# Shaping a minibinder for a flavodoxin-like domain

A loop tyrosine stands out at the binding site of this target, a flavodoxin-like domain-containing protein from Bacillota. The site also offers a valine and proline patch, two tryptophans and several acidic side chains. All structures and outcomes here come from comparing computed predictions, and none is measured.

Target sequence: MEHDINLNIHYTAPKEVWEKIDTVYLSMPYWAGDKNGPRWMGKDIDLWASVEPSGIQIAGTMPNDIWEGWYALLKKRLTEVLGYEIGEPEEGYDFKYFD

Starting 66-residue minibinder: LPRFRYTLELEPLGDGRVRARWRRWRRIPGTVDRFELSREAVFVHPSLDAVVDFLDRLLERGFRPE

Backbone model:
Amino acid sequence: MEHDINLNIHYTAPKEVWEKIDTVYLSMPYWAGDKNGPRWMGKDIDLWASVEPSGIQIAGTMPNDIWEGWYALLKKRLTEVLGYEIGEPEEGYDFKYFD
Amino acid sequence: LPRFRYTLELEPLGDGRVRARWRRWRRIPGTVDRFELSREAVFVHPSLDAVVDFLDRLLERGFRPE
């Protein structure tokens, strides 16, 4: 099952925010390193992260029943470390701008 | 083969500002050269120099075409 979402974290966020994001990425199940950018891999699992003008991107393949829990956990952990509610801009989640 | 293709279309607004239309195109499964629009964002920059800065910051932060 393919996934492709953007979250309300803007590319202009300062270095401190990216450091917190990196700690969350590292903490997630299936973490496979970041030599070519953040990656999560397992049986039928191959996810990557990118940074786009419309927010950070999480994309790739993961079984839907695993994805629902994994994605909810990602958003929860990002919300906890960043201090504002993280979600998809298309669902009404506003970006926070630090400039 | 890359899964995505990206385009950035710039339109001067006549007052020094530049409108940027960023698009991500996904390769249609089972094809080599056919793409469909996957994501679009439109934003206005105060100048062309600001567009260059936007691209530099995007790449620095980890824009990774797949």

Every replacement is in the binder. Each variant is built on and compared with the baseline, the best design so far, and is carried forward only if it improves on it.

## The binder's helix and the loop after it

Should replacing phenylalanine 54 with leucine be avoided? Yes, predicted binding drops. In the baseline, this helix residue lies against target Tyr11 and Pro53. The variant has no reliable placement on the target, but the smaller leucine may cover those rings less well.

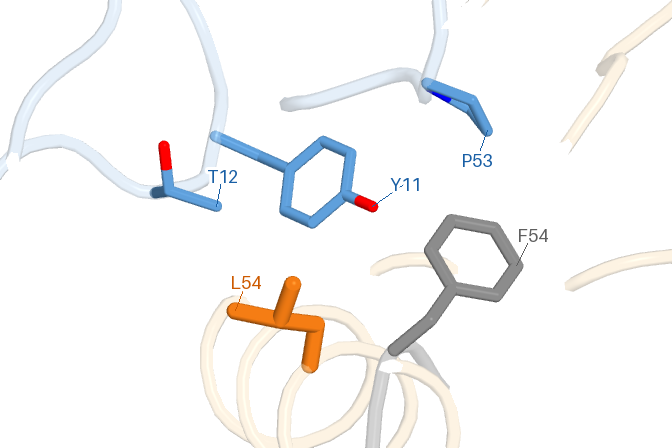
Phenylalanine 54 (gray) to leucine (orange), with target Tyr11, Thr12 and Pro53 in blue. The close-ups each come from a single predicted structure, whose polar contacts are dashed; some don't hold up in repeat predictions, and the text doesn't count them.

What does arginine 64 to proline do to target engagement? It is predicted to weaken it. This loop arginine touches target Asn36 and Gly37, hydrogen bonds to the Asn36 backbone, and bonds through its own backbone to target Ser50. Proline lacks both the long side chain and the backbone NH, so either bond could suffer.

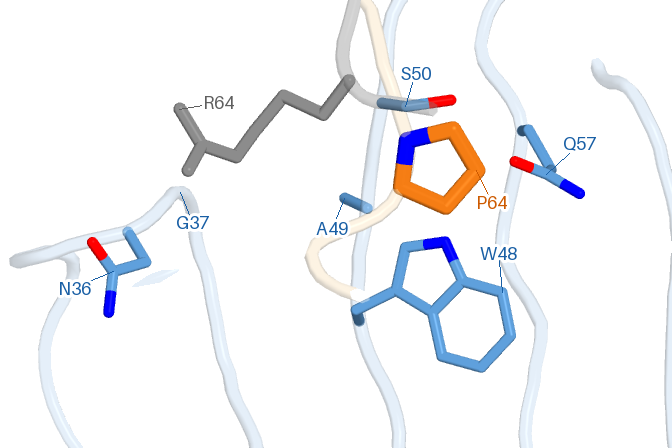
Arginine 64 to proline, with target Asn36, Gly37 and Ser50.

How does binding fare with arginine 61 to serine plus phenylalanine 63 to isoleucine? Modelled binding is severely impaired. Helix residue Arg61 rests on target Trp18 and Val51, and the binder's loop residue Phe63 also meets Val51. Shrinking both plausibly uncovers that patch, though their effects cannot be separated.

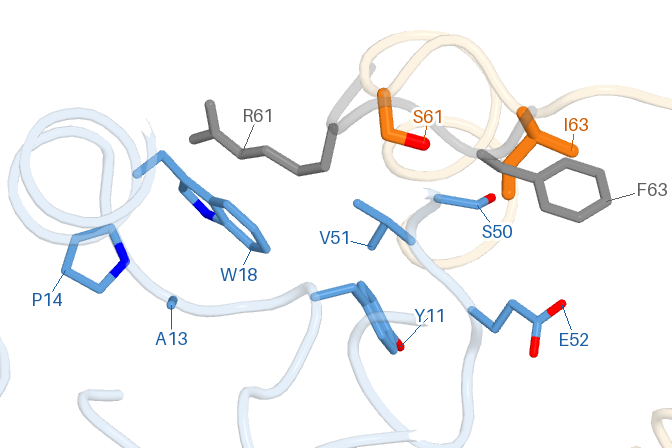
Arginine 61 to serine and phenylalanine 63 to isoleucine, laid onto the baseline pose, with target Trp18 and Val51.

Is phenylalanine 63 to tryptophan one to avoid? Yes, binding is expected to fall. The side chain stays aromatic, but the space beside target Val51 may not suit a double ring. Without a dependable model of the complex, that remains an inference.

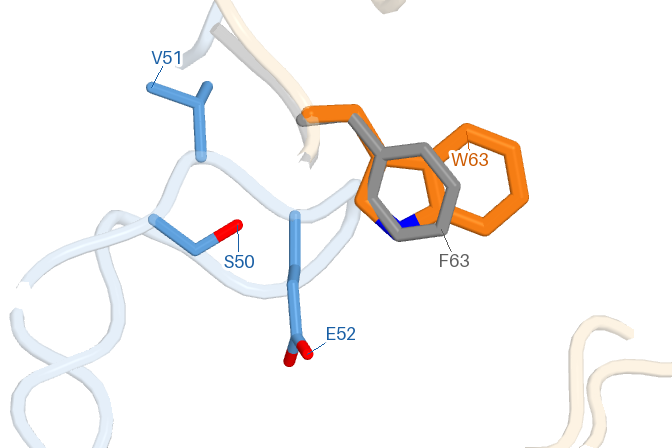
Phenylalanine 63 to tryptophan, with target Ser50, Val51 and Glu52.

What follows for engagement from phenylalanine 54 to tyrosine? The prediction is weaker engagement. Only a hydroxyl is added to the ring that meets target Tyr11 and Pro53, and burying it without a partner could be costly.

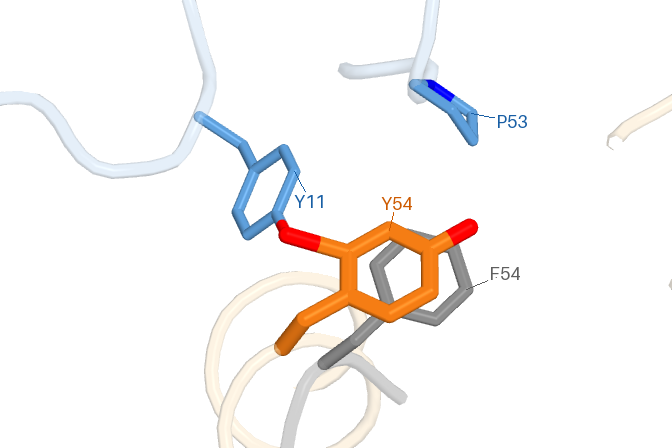
Phenylalanine 54 to tyrosine, with target Tyr11 and Pro53.

What is the outcome of arginine 57 to tyrosine with arginine 64 to valine? Computed binding is greatly impaired. From the helix, Arg57 lies along target Tyr11 and Thr12 and hydrogen bonds to the Thr12 backbone. The pair removes that side chain and the one reaching target Asn36, so neither can be blamed alone.

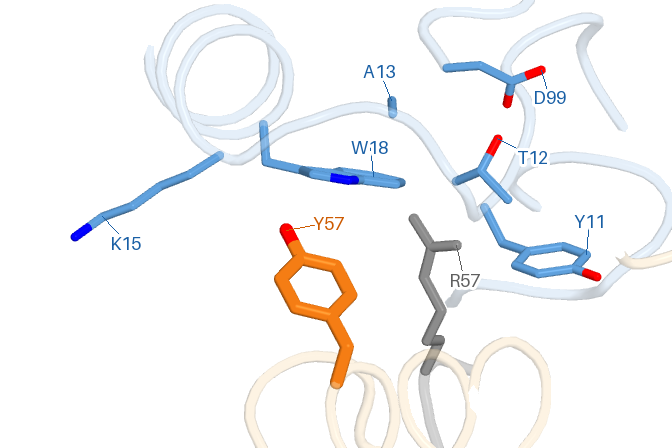
Arginine 57 to tyrosine, with target Tyr11, Thr12 and Trp18.

## Arginines of the strands and helix

Should arginine 24 to asparagine be avoided? Yes, predicted binding declines. On the binder's second strand, Arg24 forms salt bridges with target Asp4 and Glu52. A short, neutral asparagine cannot supply that charge pairing, which likely explains the loss.

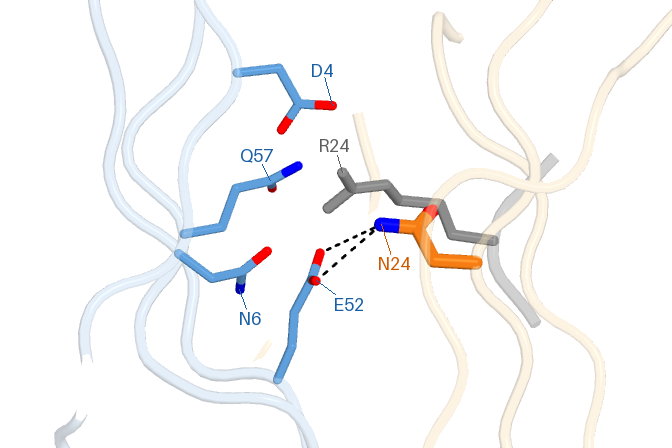
Arginine 24 to asparagine, with target Asp4, Asn6 and Glu52.

How does engagement respond to arginine 24 to valine plus arginine 57 to proline? It is expected to weaken. Valine gives up the same salt bridges, and proline may distort the helix facing target Tyr11. How this variant would sit is uncertain.

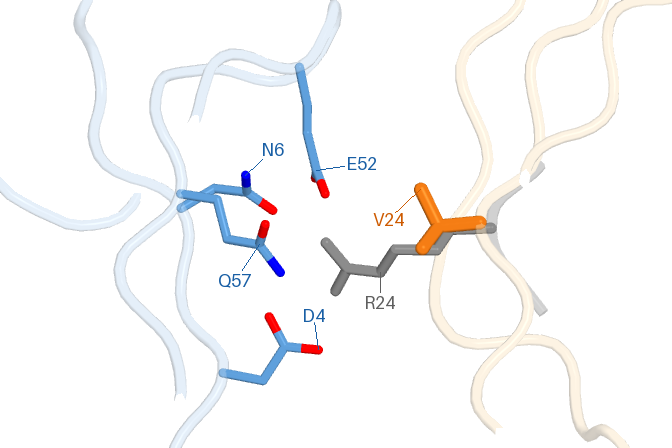
Arginine 24 to valine, with target Asp4 and Glu52.

What becomes of binding with arginine 24 to tyrosine and arginine 61 to leucine? It is badly impaired in the prediction. Tyrosine offers no positive charge to target Asp4 and Glu52, while branched leucine may not reproduce arginine's reach across target Trp18 and Val51.

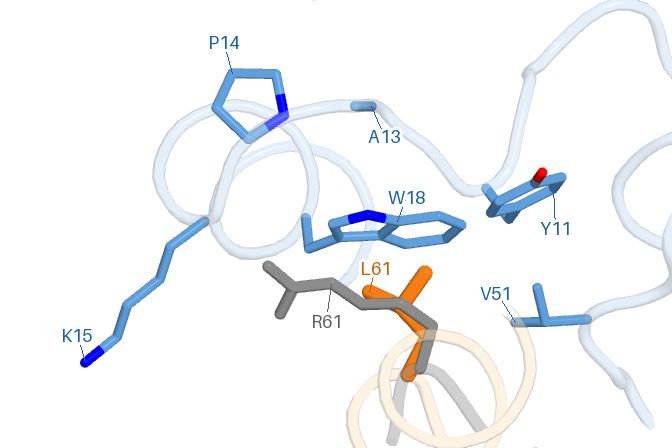
Arginine 61 to leucine, with target Trp18 and Val51.

Should arginine 61 to tyrosine, on its own, be avoided? Yes, predicted binding drops sharply. This variant isolates position 61 and shows that a large ring is no substitute. Arginine's flexible stem and flat, charged tip may be what suits target Val51 and Trp18.

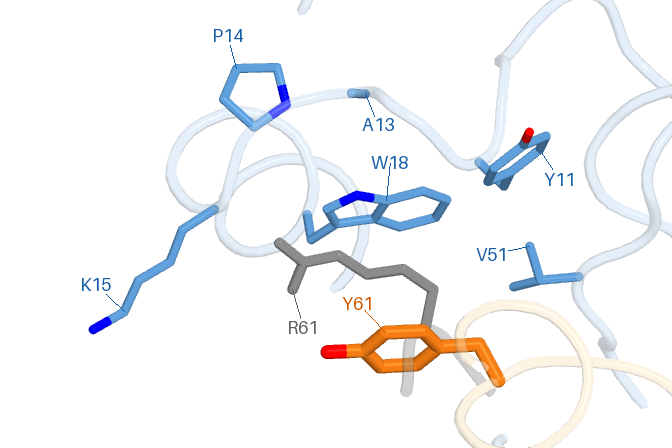
Arginine 61 to tyrosine, laid onto the baseline pose, with target Trp18 and Val51.

What do arginine 24 to tyrosine and arginine 39 to phenylalanine mean for engagement? Modelled engagement weakens. The binder's Arg39, on its third strand, forms a salt bridge with target Glu90 and hydrogen bonds to target Asn6 and the Asp4 backbone. Phenylalanine can make none of these bonds, and the salt bridges from position 24 are forfeited too.

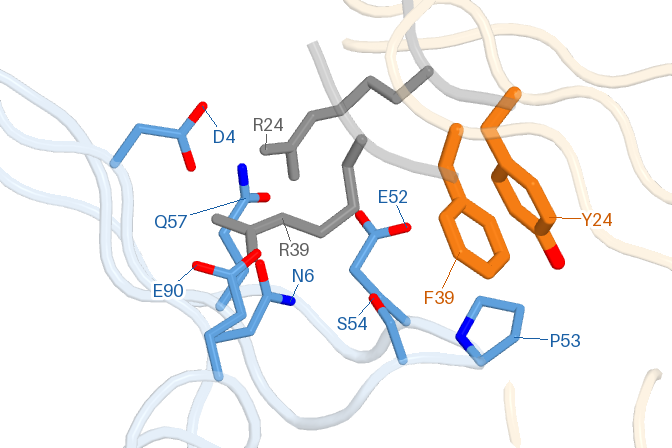
Arginine 39 to phenylalanine and arginine 24 to tyrosine, with target Asp4, Asn6, Glu52 and Glu90.

How does binding turn out with arginine 57 to leucine? Predicted binding improves, and this variant becomes the baseline. Leucine still lies against target Tyr11 and Thr12 but drops the hydrogen bond, suggesting that a nonpolar, helix-friendly side chain serves well here. Elsewhere, binder Arg61 gains a hydrogen bond to the target's Ala13 backbone, while binder Arg39 loses its bond to target Asp4.

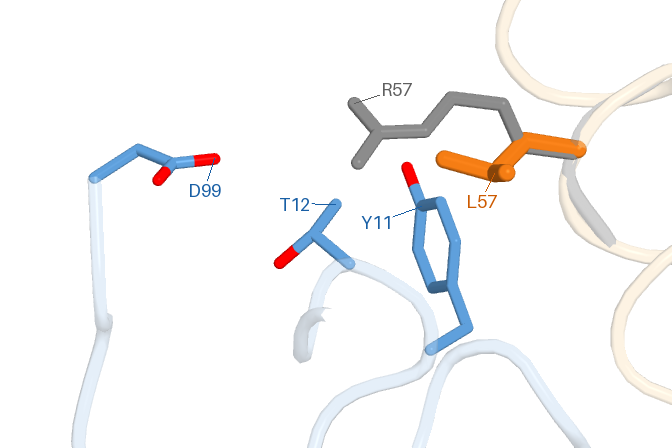
Arginine 57 to leucine, with target Tyr11 and Thr12.

## Around the target's Trp48 and Val51

Is glycine 62 to tyrosine a replacement to avoid? Yes, computed binding falls steeply. This loop glycine only grazes target Ser50 and Val51, so lost contacts hardly explain the result. There may be no room for a ring, or the turn may need backbone angles that favor glycine.

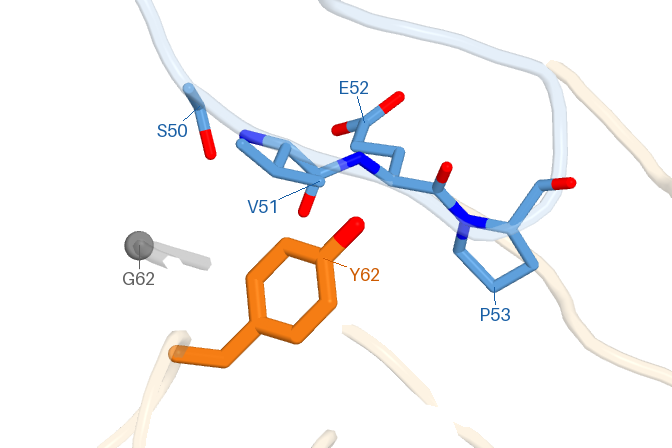
Glycine 62 to tyrosine, laid onto the baseline pose, with target Ser50 and Val51.

What happens to engagement with arginine 24 to methionine and phenylalanine 63 to leucine? It is predicted to be much weaker. No trustworthy complex emerges, but methionine lacks the charge for target Asp4 and Glu52, and leucine may cover target Val51 less fully.

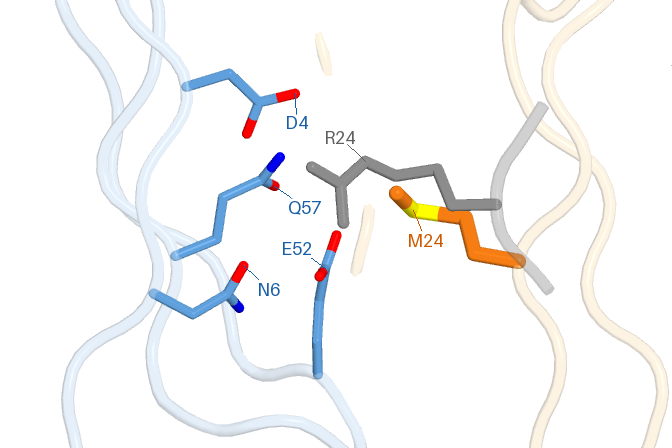
Arginine 24 to methionine, with target Asp4 and Glu52.

How does binding fare with phenylalanine 4 to leucine plus arginine 61 to isoleucine? Modelled binding is heavily impaired. Phe4, on the binder's first strand, leans on target Trp48, while Arg61 engages target Ala13, Trp18 and Val51. The loss resembles every other variant at position 61, leaving the effect of Leu4 unknown.

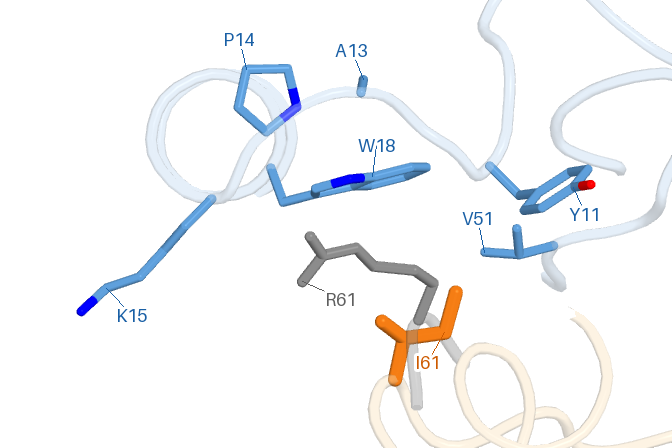
Arginine 61 to isoleucine, laid onto the baseline pose, with target Ala13, Trp18 and Val51.

## The target's Tyr11 loop and the binder's tail

Should phenylalanine 43 to glutamate be avoided? No, it boosts predicted binding greatly, and it joins Leu57 in the baseline. On the third strand, phenylalanine touches target Pro53, whereas glutamate hydrogen bonds to target His10 and Tyr11 and rests against the tyrosine. These polar partners probably account for much of the gain.

Nearby, binder Ala41 now meets target Pro53 and Ser54, and binder Arg39 regains its bond to the target's Asp4 backbone. Binder Arg3 leaves target Trp48, and Arg61 loses its bond to target Ala13.

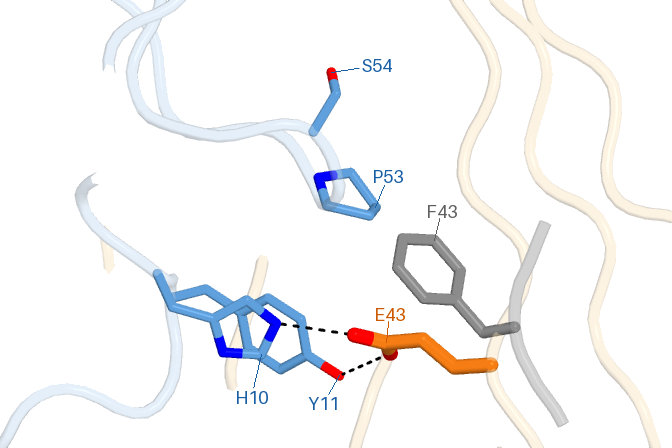
Phenylalanine 43 to glutamate, with target His10, Tyr11, Pro53 and Ser54.

What do phenylalanine 54 to methionine and glutamate 66 to arginine do to engagement? It is predicted to strengthen, and both are kept. Met54 retains contact with target Tyr11 but not Pro53. The terminal Arg66 lies on target Trp48, as glutamate does, yet brings a like charge near the target's own Arg39. These contacts do not explain the gain, and neither replacement can take sole credit.

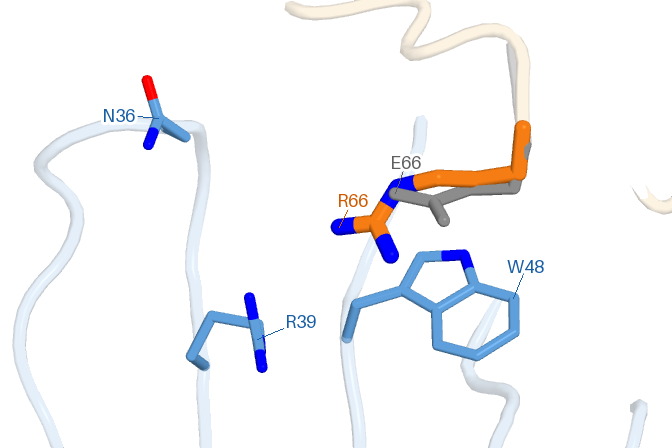
Glutamate 66 to arginine, with target Asn36, Arg39 and Trp48.

## The whole interface

The best design carries Glu43, Met54, Leu57 and Arg66. Its interface is confidently modelled, and it is predicted to bind far better than the start.

Final sequence: LPRFRYTLELEPLGDGRVRARWRRWRRIPGTVDRFELSREAVEVHPSLDAVVDMLDLLLERGFRPR

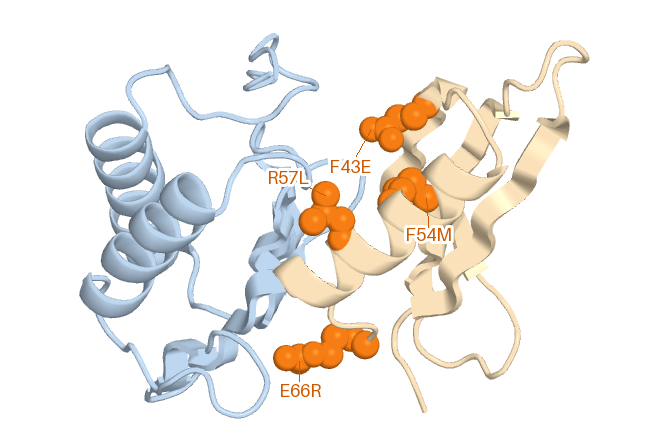
The final complex, with the target pale blue, the binder pale orange and side chains that differ from the start as orange spheres.

What does this target want from a binder? Around target Tyr11, the predictions favor a hydrogen bond acceptor such as glutamate at binder position 43, with nonpolar packing from Leu57 and Leu58. Position 54 does better with phenylalanine than with leucine or tyrosine, and methionine is supported only alongside Arg66.

The predictions also favor keeping binder Arg24 and Arg39 opposite the target's acidic residues, Arg61 across target Trp18 and Val51, and Gly62, Phe63 and Arg64 in the following loop. Binder Phe4, Trp22 and Ala41 add packing, though none is tested alone. They argue against neutralizing the strand arginines, resizing Phe63 or putting proline at 64, and most strongly against replacing Arg61 or adding a bulky ring at 62.